An arginine stands on one helix of this site on Doc toxin, the death on curing protein from Betaproteobacteria, with acidic side chains beside it and a scattering of leucines across the surrounding surface.

Target sequence: MTSYRVILAEEGAEDLLRIEDFMIESELGGATPDLDVVRRLRDAVDRALRLLEFSPYSCRKASRALNDQQRELIIPFGQSGLVAAFEVRGDVVRIGAVRHQLEQDVQ

Starting minibinder, 73 residues: SSRERVENRAKILDPEYERQLEKLLARAEKALEIVRARIRALGATELGERVERQAKELIEEVREELEEVIRRR

Computed backbone of the complex, before any changes:
């Protein structure tokens, strides 16, 4: 079984912090705050990152990939989920960005 | 589990991870202050008390993660 070393690069870590901060702020401003959503996000990210240790190529190619090693991990969460962009280099998986998954505009 | 999450994230360190955890902890502590002010201003409610518990739990989890990161140095 091939095992990969997963590295969350500075850019990816900053993206996650920004998302978590925004989620806390959004919940506190709402009518029925629920900060457990942040804990659930952290759990979802953890489970997703463990997938990358063993199966990074099971993830889809990035939408603008320059090569087969540039992949995106879908992190199921909430209404639209998150996407972690990563690149495989040898036995290292480097996560360089995390963003909200864009959802279709329904008008 | 929160212990398992702490250990898994500590293994994927980069040089900035400790700093990012400190920022998240500060944000969580601010959230607790906001919740407490709301409870004080509007009176205790079941929702407010629940959110306070959630904020405390988040703070503890992030603090444990930060401690594990430091321990692995």
């Amino acid at each position: 079984m091939t095992s990969y070393r997963v590295i969350l690069a500075e850019e990816g870590a900053e993206d996650l912090l920004r998302i978590e901060d925004f989620m806390i702020e959004s919940e506190l401003g709402g009518a029925t705050p629920d900060l457990d959503v942040v804990r659930r996000l952290r759990d979802a990210v953890d489970r997703a990152l463990r997938l990358l240790e063993f199966s990074p190529y099971s993830c889809r190619k990035a939408s603008r990939a320059l090569n087969d090693q540039q992949r995106e991990l879908i992190i199921p969460f909430g209404q639209s989920g998150l996407v972690a962009a990563f690149e495989v280099r040898g036995d290292v998986v480097r996560i360089g960005a995390v963003r909200h998954q864009l959802e279709q505009d329904v008008q | 589990s929160s212990r398992e999450r702490v250990e898994n994230r500590a293994k994927i360190l980069d040089p900035e991870y400790e700093r990012q955890l400190e920022k998240l902890l500060a944000r969580a502590e601010k959230a607790l202050e906001i919740v407490r002010a709301r409870i004080r201003a509007l009176g205790a409610t079941e929702l407010g008390e629940r959110v306070e518990r959630q904020a405390k739990e988040l703070i503890e989890e992030v603090r444990e993660e930060l401690e594990e990161v430091i321990r692995r140095r």

All structures and outcomes here were computed from models of the complex, and none was measured.

That arginine, target Arg42, began in a salt bridge with Glu65 on the binder's third helix, which also lay against target Pro33, Leu35 and Val38. The second helix met target Ala13, Leu17 and Leu28. The first formed salt bridges with target Asp43 and Arg50, and the loop after it reached target Val6, Leu8 and Leu49. Every edit below was made on the binder.

The first trial changed Arg38 to Ala in the second helix, and the predicted effect was strongly negative. The arginine had only grazed target Leu28 and Gly30, yet without it the binder could not be placed reliably. Such light contacts did not explain the loss.

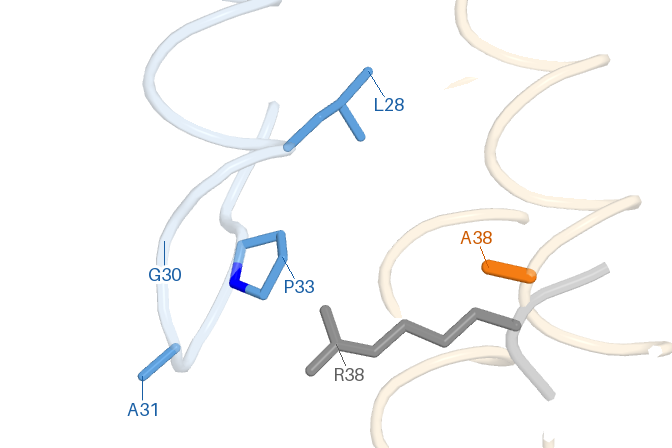
Arg38 to Ala near target Leu28, Gly30 and Pro33, with the old side chain gray, the new one orange and target residues blue. Here and below, any dashes link polar atoms that lie close in one sampled model; only those that persist from model to model count as bonds in the text.

Arg9 to Tyr, Gln20 to Trp and Gln54 to His together had a negative predicted effect. No dependable pose emerged. Gln20 had rested on target Ala13, and Gln54 had hydrogen-bonded to target Asp34 and the Leu35 backbone. Disturbing these may have outweighed any relief from removing the charge of Arg9 near target Arg42.

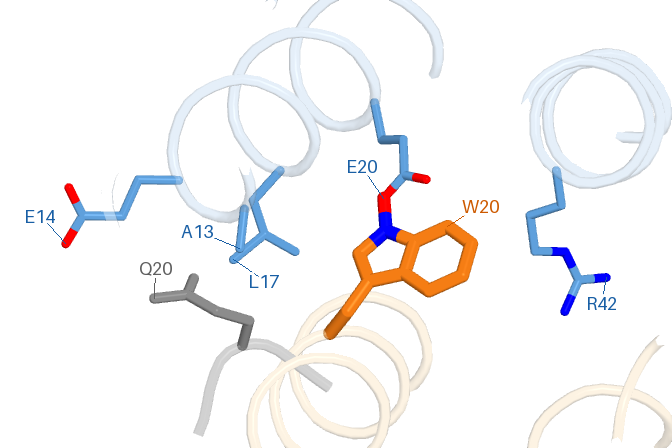
Gln20 to Trp beside target Ala13, Leu17 and Glu20.

For Lys11 to Gly, Gln20 to Glu and Glu65 to Ile, the predicted effect was strongly negative. The binder's placement became uncertain. Isoleucine could not keep the salt bridge to target Arg42, and glycine may have loosened the loop, but the causes could not be separated.

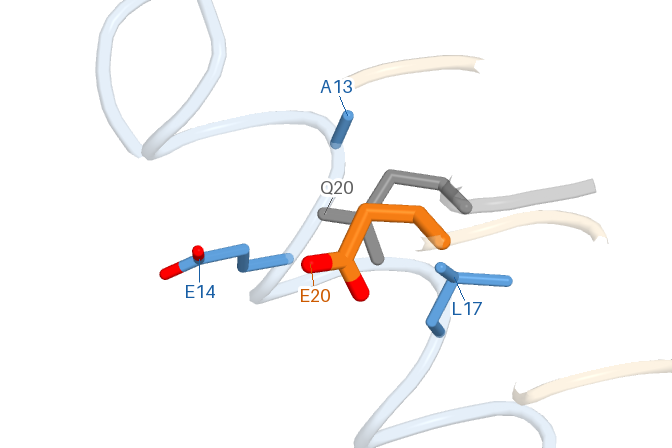
Gln20 to Glu beside target Ala13, Glu14 and Leu17.

The next trial combined Arg9 to Lys, Arg19 to Ser and Arg38 to Trp, with a roughly neutral predicted effect. In a shifted pose, the tryptophan lay against target Leu28 and Pro33, while the lysine and serine found no lasting partner. The added packing brought no net gain, and the edits were dropped.

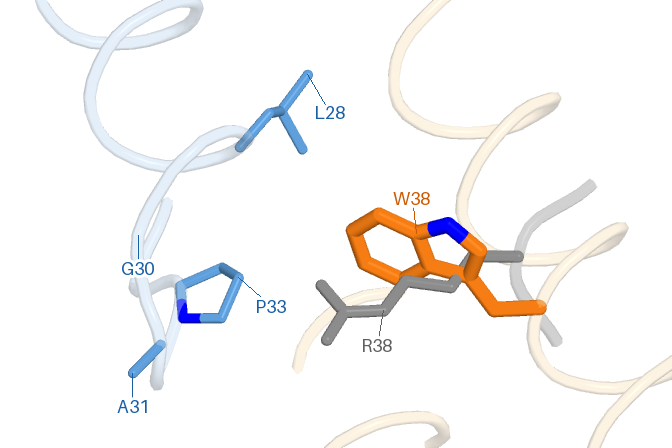
Arg38 to Trp near target Leu28 and Pro33.

Leu13 to Ser with Arg19 to Glu came out negative in the prediction. Leu13, in the loop, had made no consistent target contact, and Arg19 had only brushed target Glu10. An acid there might repel that glutamate, but the variant gave no trustworthy pose in which to check.

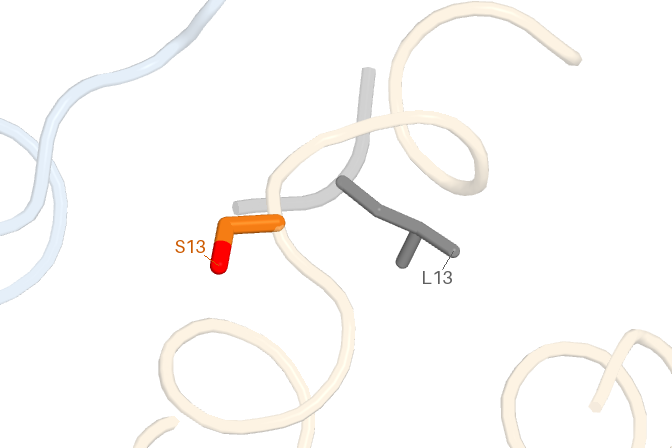
Leu13 to Ser, overlaid on the earlier pose, with no target residue close enough to draw.

A large negative predicted effect followed Gln54 to Leu and Val62 to Trp, both in the third helix. The complex could not be modelled with confidence. Leucine lacks the amide that had bonded to target Asp34 and Leu35, and tryptophan may have crowded target Arg42, which the valine had just reached.

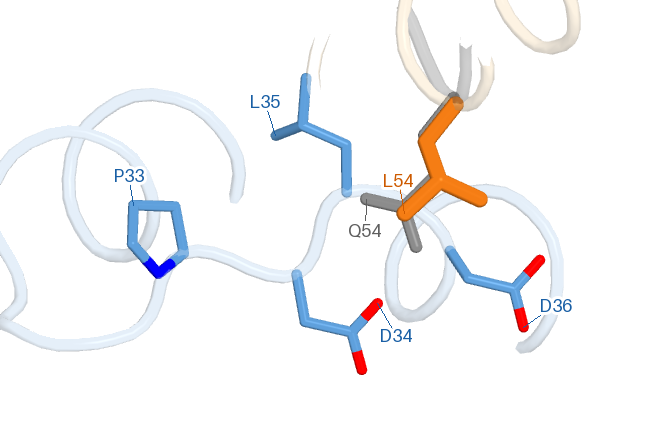
Gln54 to Leu, overlaid on the earlier pose, near target Pro33 through Asp36.

Ala10 to Val and Asp14 to Asn, both in the loop, had a positive predicted effect. Asp14 had skimmed target Leu8 and Ala9, whereas the asparagine settled against target Ile7. A neutral amide plausibly suited this hydrophobic strand better than a charge. Position 10 held no steady contact before or after, although an indirect contribution remained possible. Both edits were kept in the best design so far.

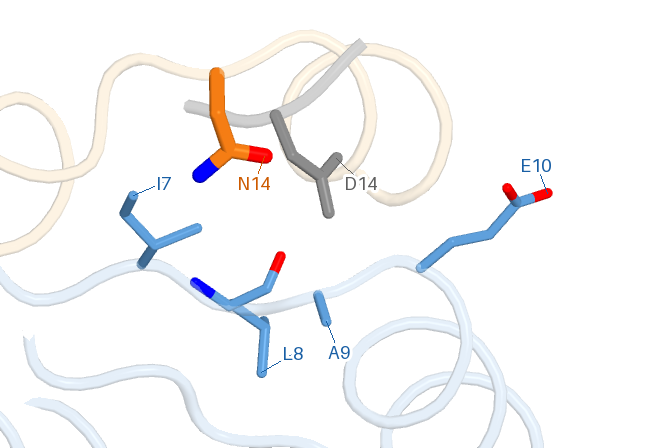
Asp14 to Asn beside target Ile7, Leu8 and Ala9.

Glu65 to Lys was tried alone, and its predicted effect was strongly negative. It put a positive charge where the salt bridge to target Arg42 had been, and no reliable pose remained. The likely reason was that an attraction had become a repulsion.

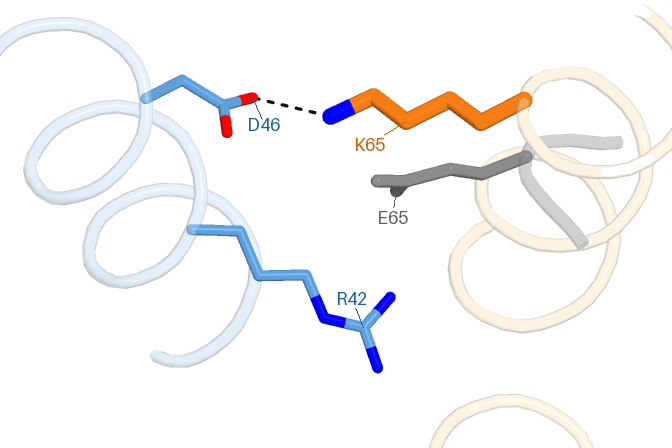
Glu65 to Lys near target Arg42 and Asp46.

With Arg27 to Lys, Glu61 to Asp and Glu68 to Met, the predicted effect was strongly positive. On the second helix, Lys27 preserved the salt bridge to target Asp21 and added packing against target Ile24. On the third, the shorter Asp61 still paired with target Arg39 but no longer with Arg42, and position 68 stayed out of steady contact. Binder Val10 also took over from Ile12 against target Leu49. No single edit could be credited, and all three were carried forward.

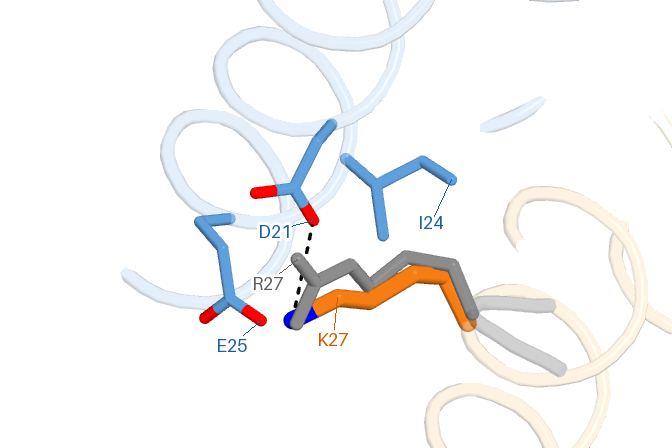
Arg27 to Lys near target Asp21, Ile24 and Glu25.

Arg9 to Asn, Gln20 to Trp and Val51 to Leu produced a large negative predicted effect. By now Arg9 formed a salt bridge with target Asp43, and Gln20 a hydrogen bond with target Glu20. Both disappeared as the pose shifted. Asn9 made a backbone hydrogen bond to target Glu53, Trp20 covered target Leu8, Leu16 and Leu17, and Leu51 kept the valine's partners. The new contacts apparently did not repay the lost ones.

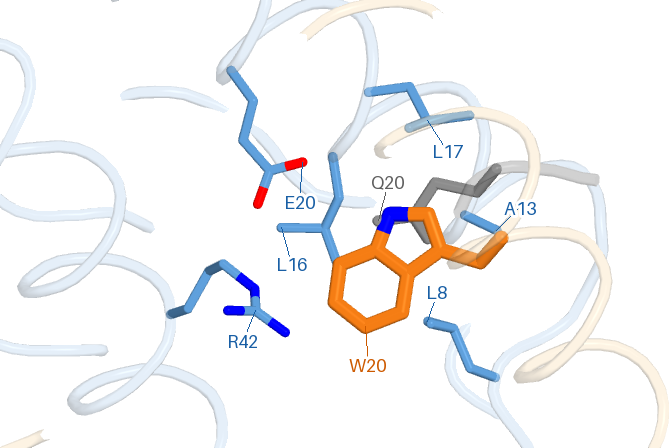
Gln20 to Trp among target Leu8, Leu16, Leu17 and Glu20.

Val10 to Gln, Ile12 to Phe and Glu16 to Phe left the prediction essentially unchanged. Phe12 packed against target Val6 and Leu49, and Phe16 removed a like charge beside target Glu10. Gln10, however, gave up the valine's contacts with target Asp46, Leu49, Arg50 and Glu53. Gains and losses may have cancelled, and the edits were not kept.

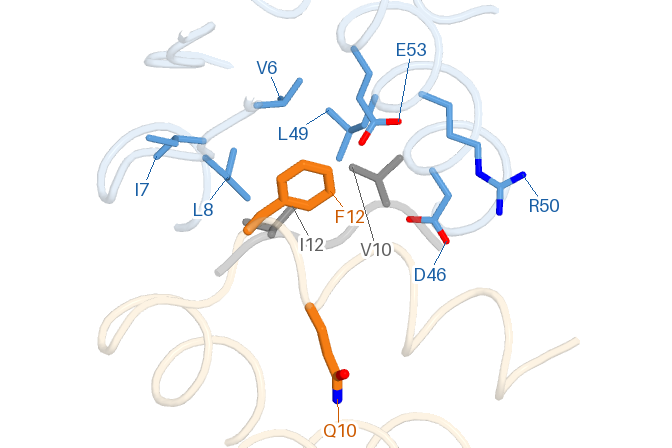
Ile12 to Phe and Val10 to Gln near target Val6, Leu49, Arg50 and Glu53.

On its own, Gln20 to Tyr had a strongly positive predicted effect. Like the glutamine, this second-helix tyrosine lay against target Leu16 and Leu17 and hydrogen-bonded to target Glu20, but it also packed against that glutamate. Its ring probably offered the leucines more surface while its hydroxyl satisfied the acid. Elsewhere, binder Ile12 gained contact with target Val6 and Ile7. This became the best design so far.

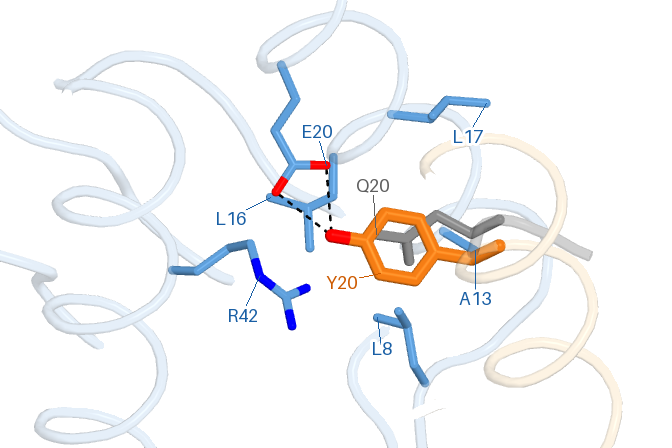
Gln20 to Tyr among target Leu16, Leu17 and Glu20.

The predicted effect of Tyr20 to Phe with Leu24 to Ile was strongly negative. Both new side chains retained the earlier packing partners, but phenylalanine could not hydrogen-bond to target Glu20, and binder Arg9 traded its salt bridge with target Asp43 for one with Asp46. The missing hydroxyl was a plausible cause, though the branched isoleucine may also have suited the helix less well.

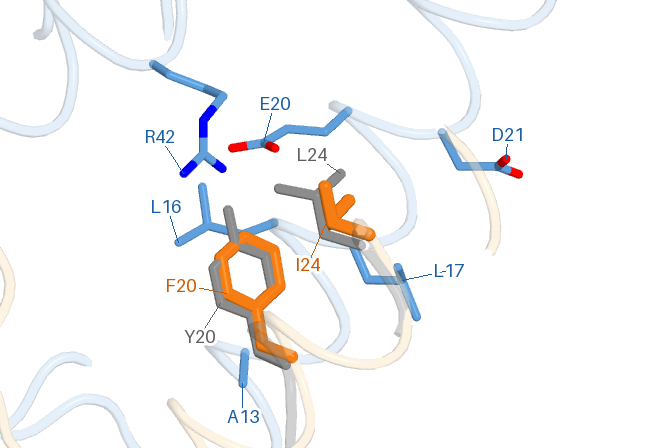
Tyr20 to Phe and Leu24 to Ile near target Leu16, Leu17 and Glu20.

Changing Asn8 to Glu and Asn14 to Arg gave a negative predicted effect. Position 8, in the first helix, lost its backbone hydrogen bond to target Arg50. Asn14 had touched target Ile7 and bonded to the Leu8 backbone, whereas the arginine sat near the target's own Arg5, where repulsion was likely. Either edit could have been responsible.

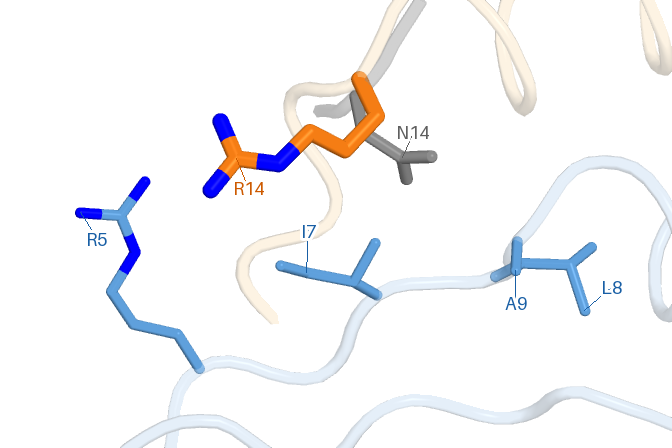
Asn14 to Arg beside target Arg5, Ile7 and Leu8.

Val10 to Leu was paired with Ile34 to Val, and the predicted effect was negative. Position 34 still met target Leu28. Leu10, though, lost the backbone hydrogen bond to target Asp46 and the packing against Leu49, Arg50 and Glu53, suggesting that the longer side chain did not fit where valine had.

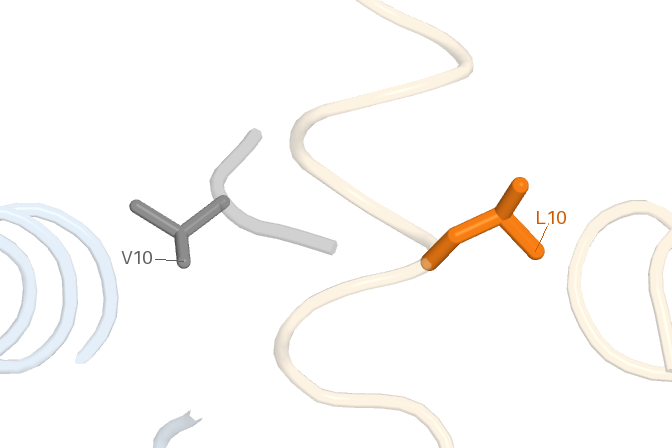
Val10 to Leu, with the old binder overlaid on the new pose and no target residue close enough to draw.

Gln54 to Met was about neutral in the prediction. Methionine stayed against target Asp34, Leu35 and Asp36 without the glutamine's hydrogen bonds, so filling this space may have mattered more than bonding across it. The best design so far retained glutamine.

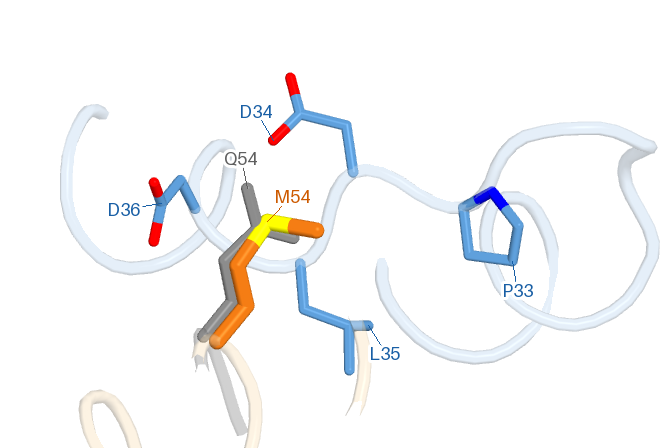
Gln54 to Met beside target Asp34, Leu35 and Asp36.

For Leu21 to Lys, in the second helix, the predicted effect was large and negative. The leucine had made only glancing contact with target Arg42, but lysine brought a like charge close to it. Binder Asn8 and Val10 also lost their backbone hydrogen bonds to the target. Repulsion was a reasonable explanation, perhaps alongside poorer packing within the binder.

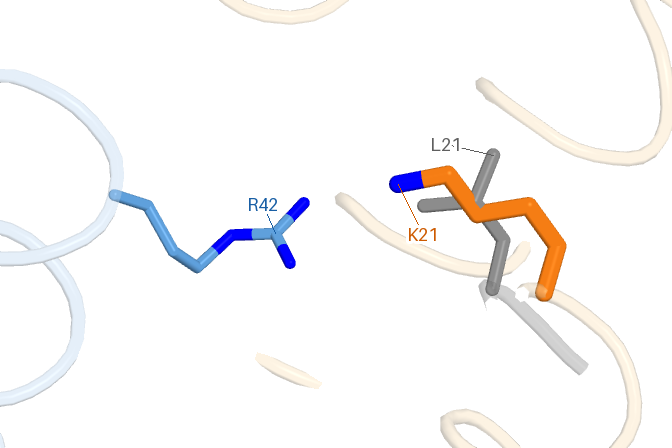
Leu21 to Lys near target Arg42.

Tyr20 to Asn had a strongly negative predicted effect. The asparagine touched target Leu17 and bonded to the backbone of target Ala13, but no longer reached Leu16 or Glu20, and contacts around the binder's loop fell away too. Polarity alone seemed insufficient without the reach and surface of tyrosine.

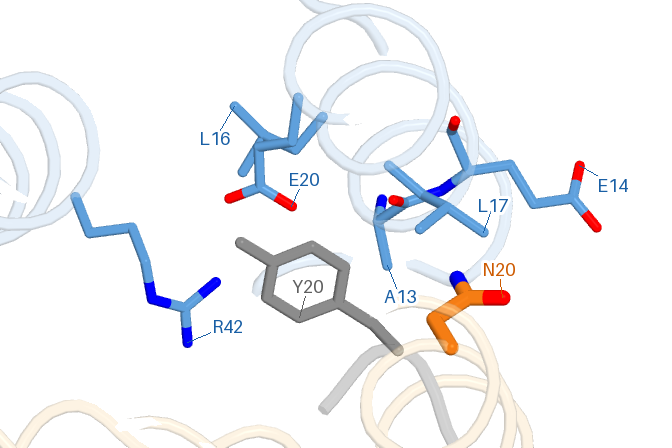
Tyr20 to Asn among target Ala13, Leu16, Leu17 and Glu20.

The best design overall carried Ala10 to Val, Asp14 to Asn, Gln20 to Tyr, Arg27 to Lys, Glu61 to Asp and Glu68 to Met. Their combined predicted effect relative to the start was strongly positive, and the interface was modelled with confidence.

Final sequence: SSRERVENRVKILNPEYERYLEKLLAKAEKALEIVRARIRALGATELGERVERQAKELIEDVREELEMVIRRR

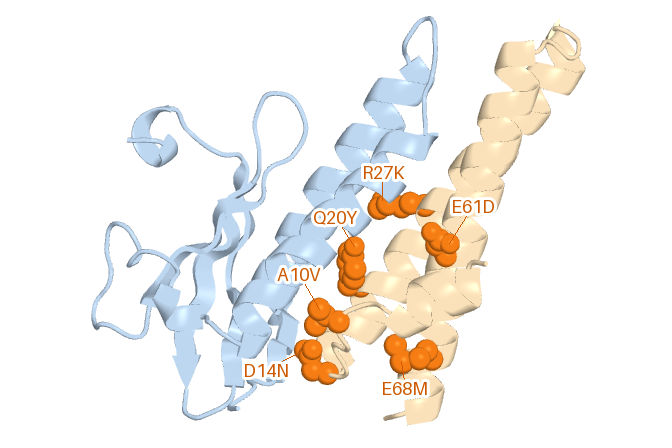
The whole final complex, with the target pale blue, the binder pale orange and side chains that differ from the start as orange spheres.

The predictions most clearly favored tyrosine at binder position 20, where it could both cover target Leu16 and Leu17 and hydrogen-bond to target Glu20. They also favored an acid at position 65 facing target Arg42. With less certainty, because the edits came in groups, they favored Lys27 against target Asp21, Asp61 against target Arg39, a compact Val10 against target Leu49 and a neutral Asn14 along the target strand. Binder Val51, Gln54 and Leu58 covered the stretch from target Pro33 to Arg39, with methionine serving about equally at position 54.

The clearest things to avoid in the models were lysine near target Arg42, at binder position 21 or 65, a short amide at position 20, and trimming binder Arg38 to alanine despite its sparse contacts. Designs with tryptophan, phenylalanine or glutamate at position 20 also fared worse, although each carried other edits.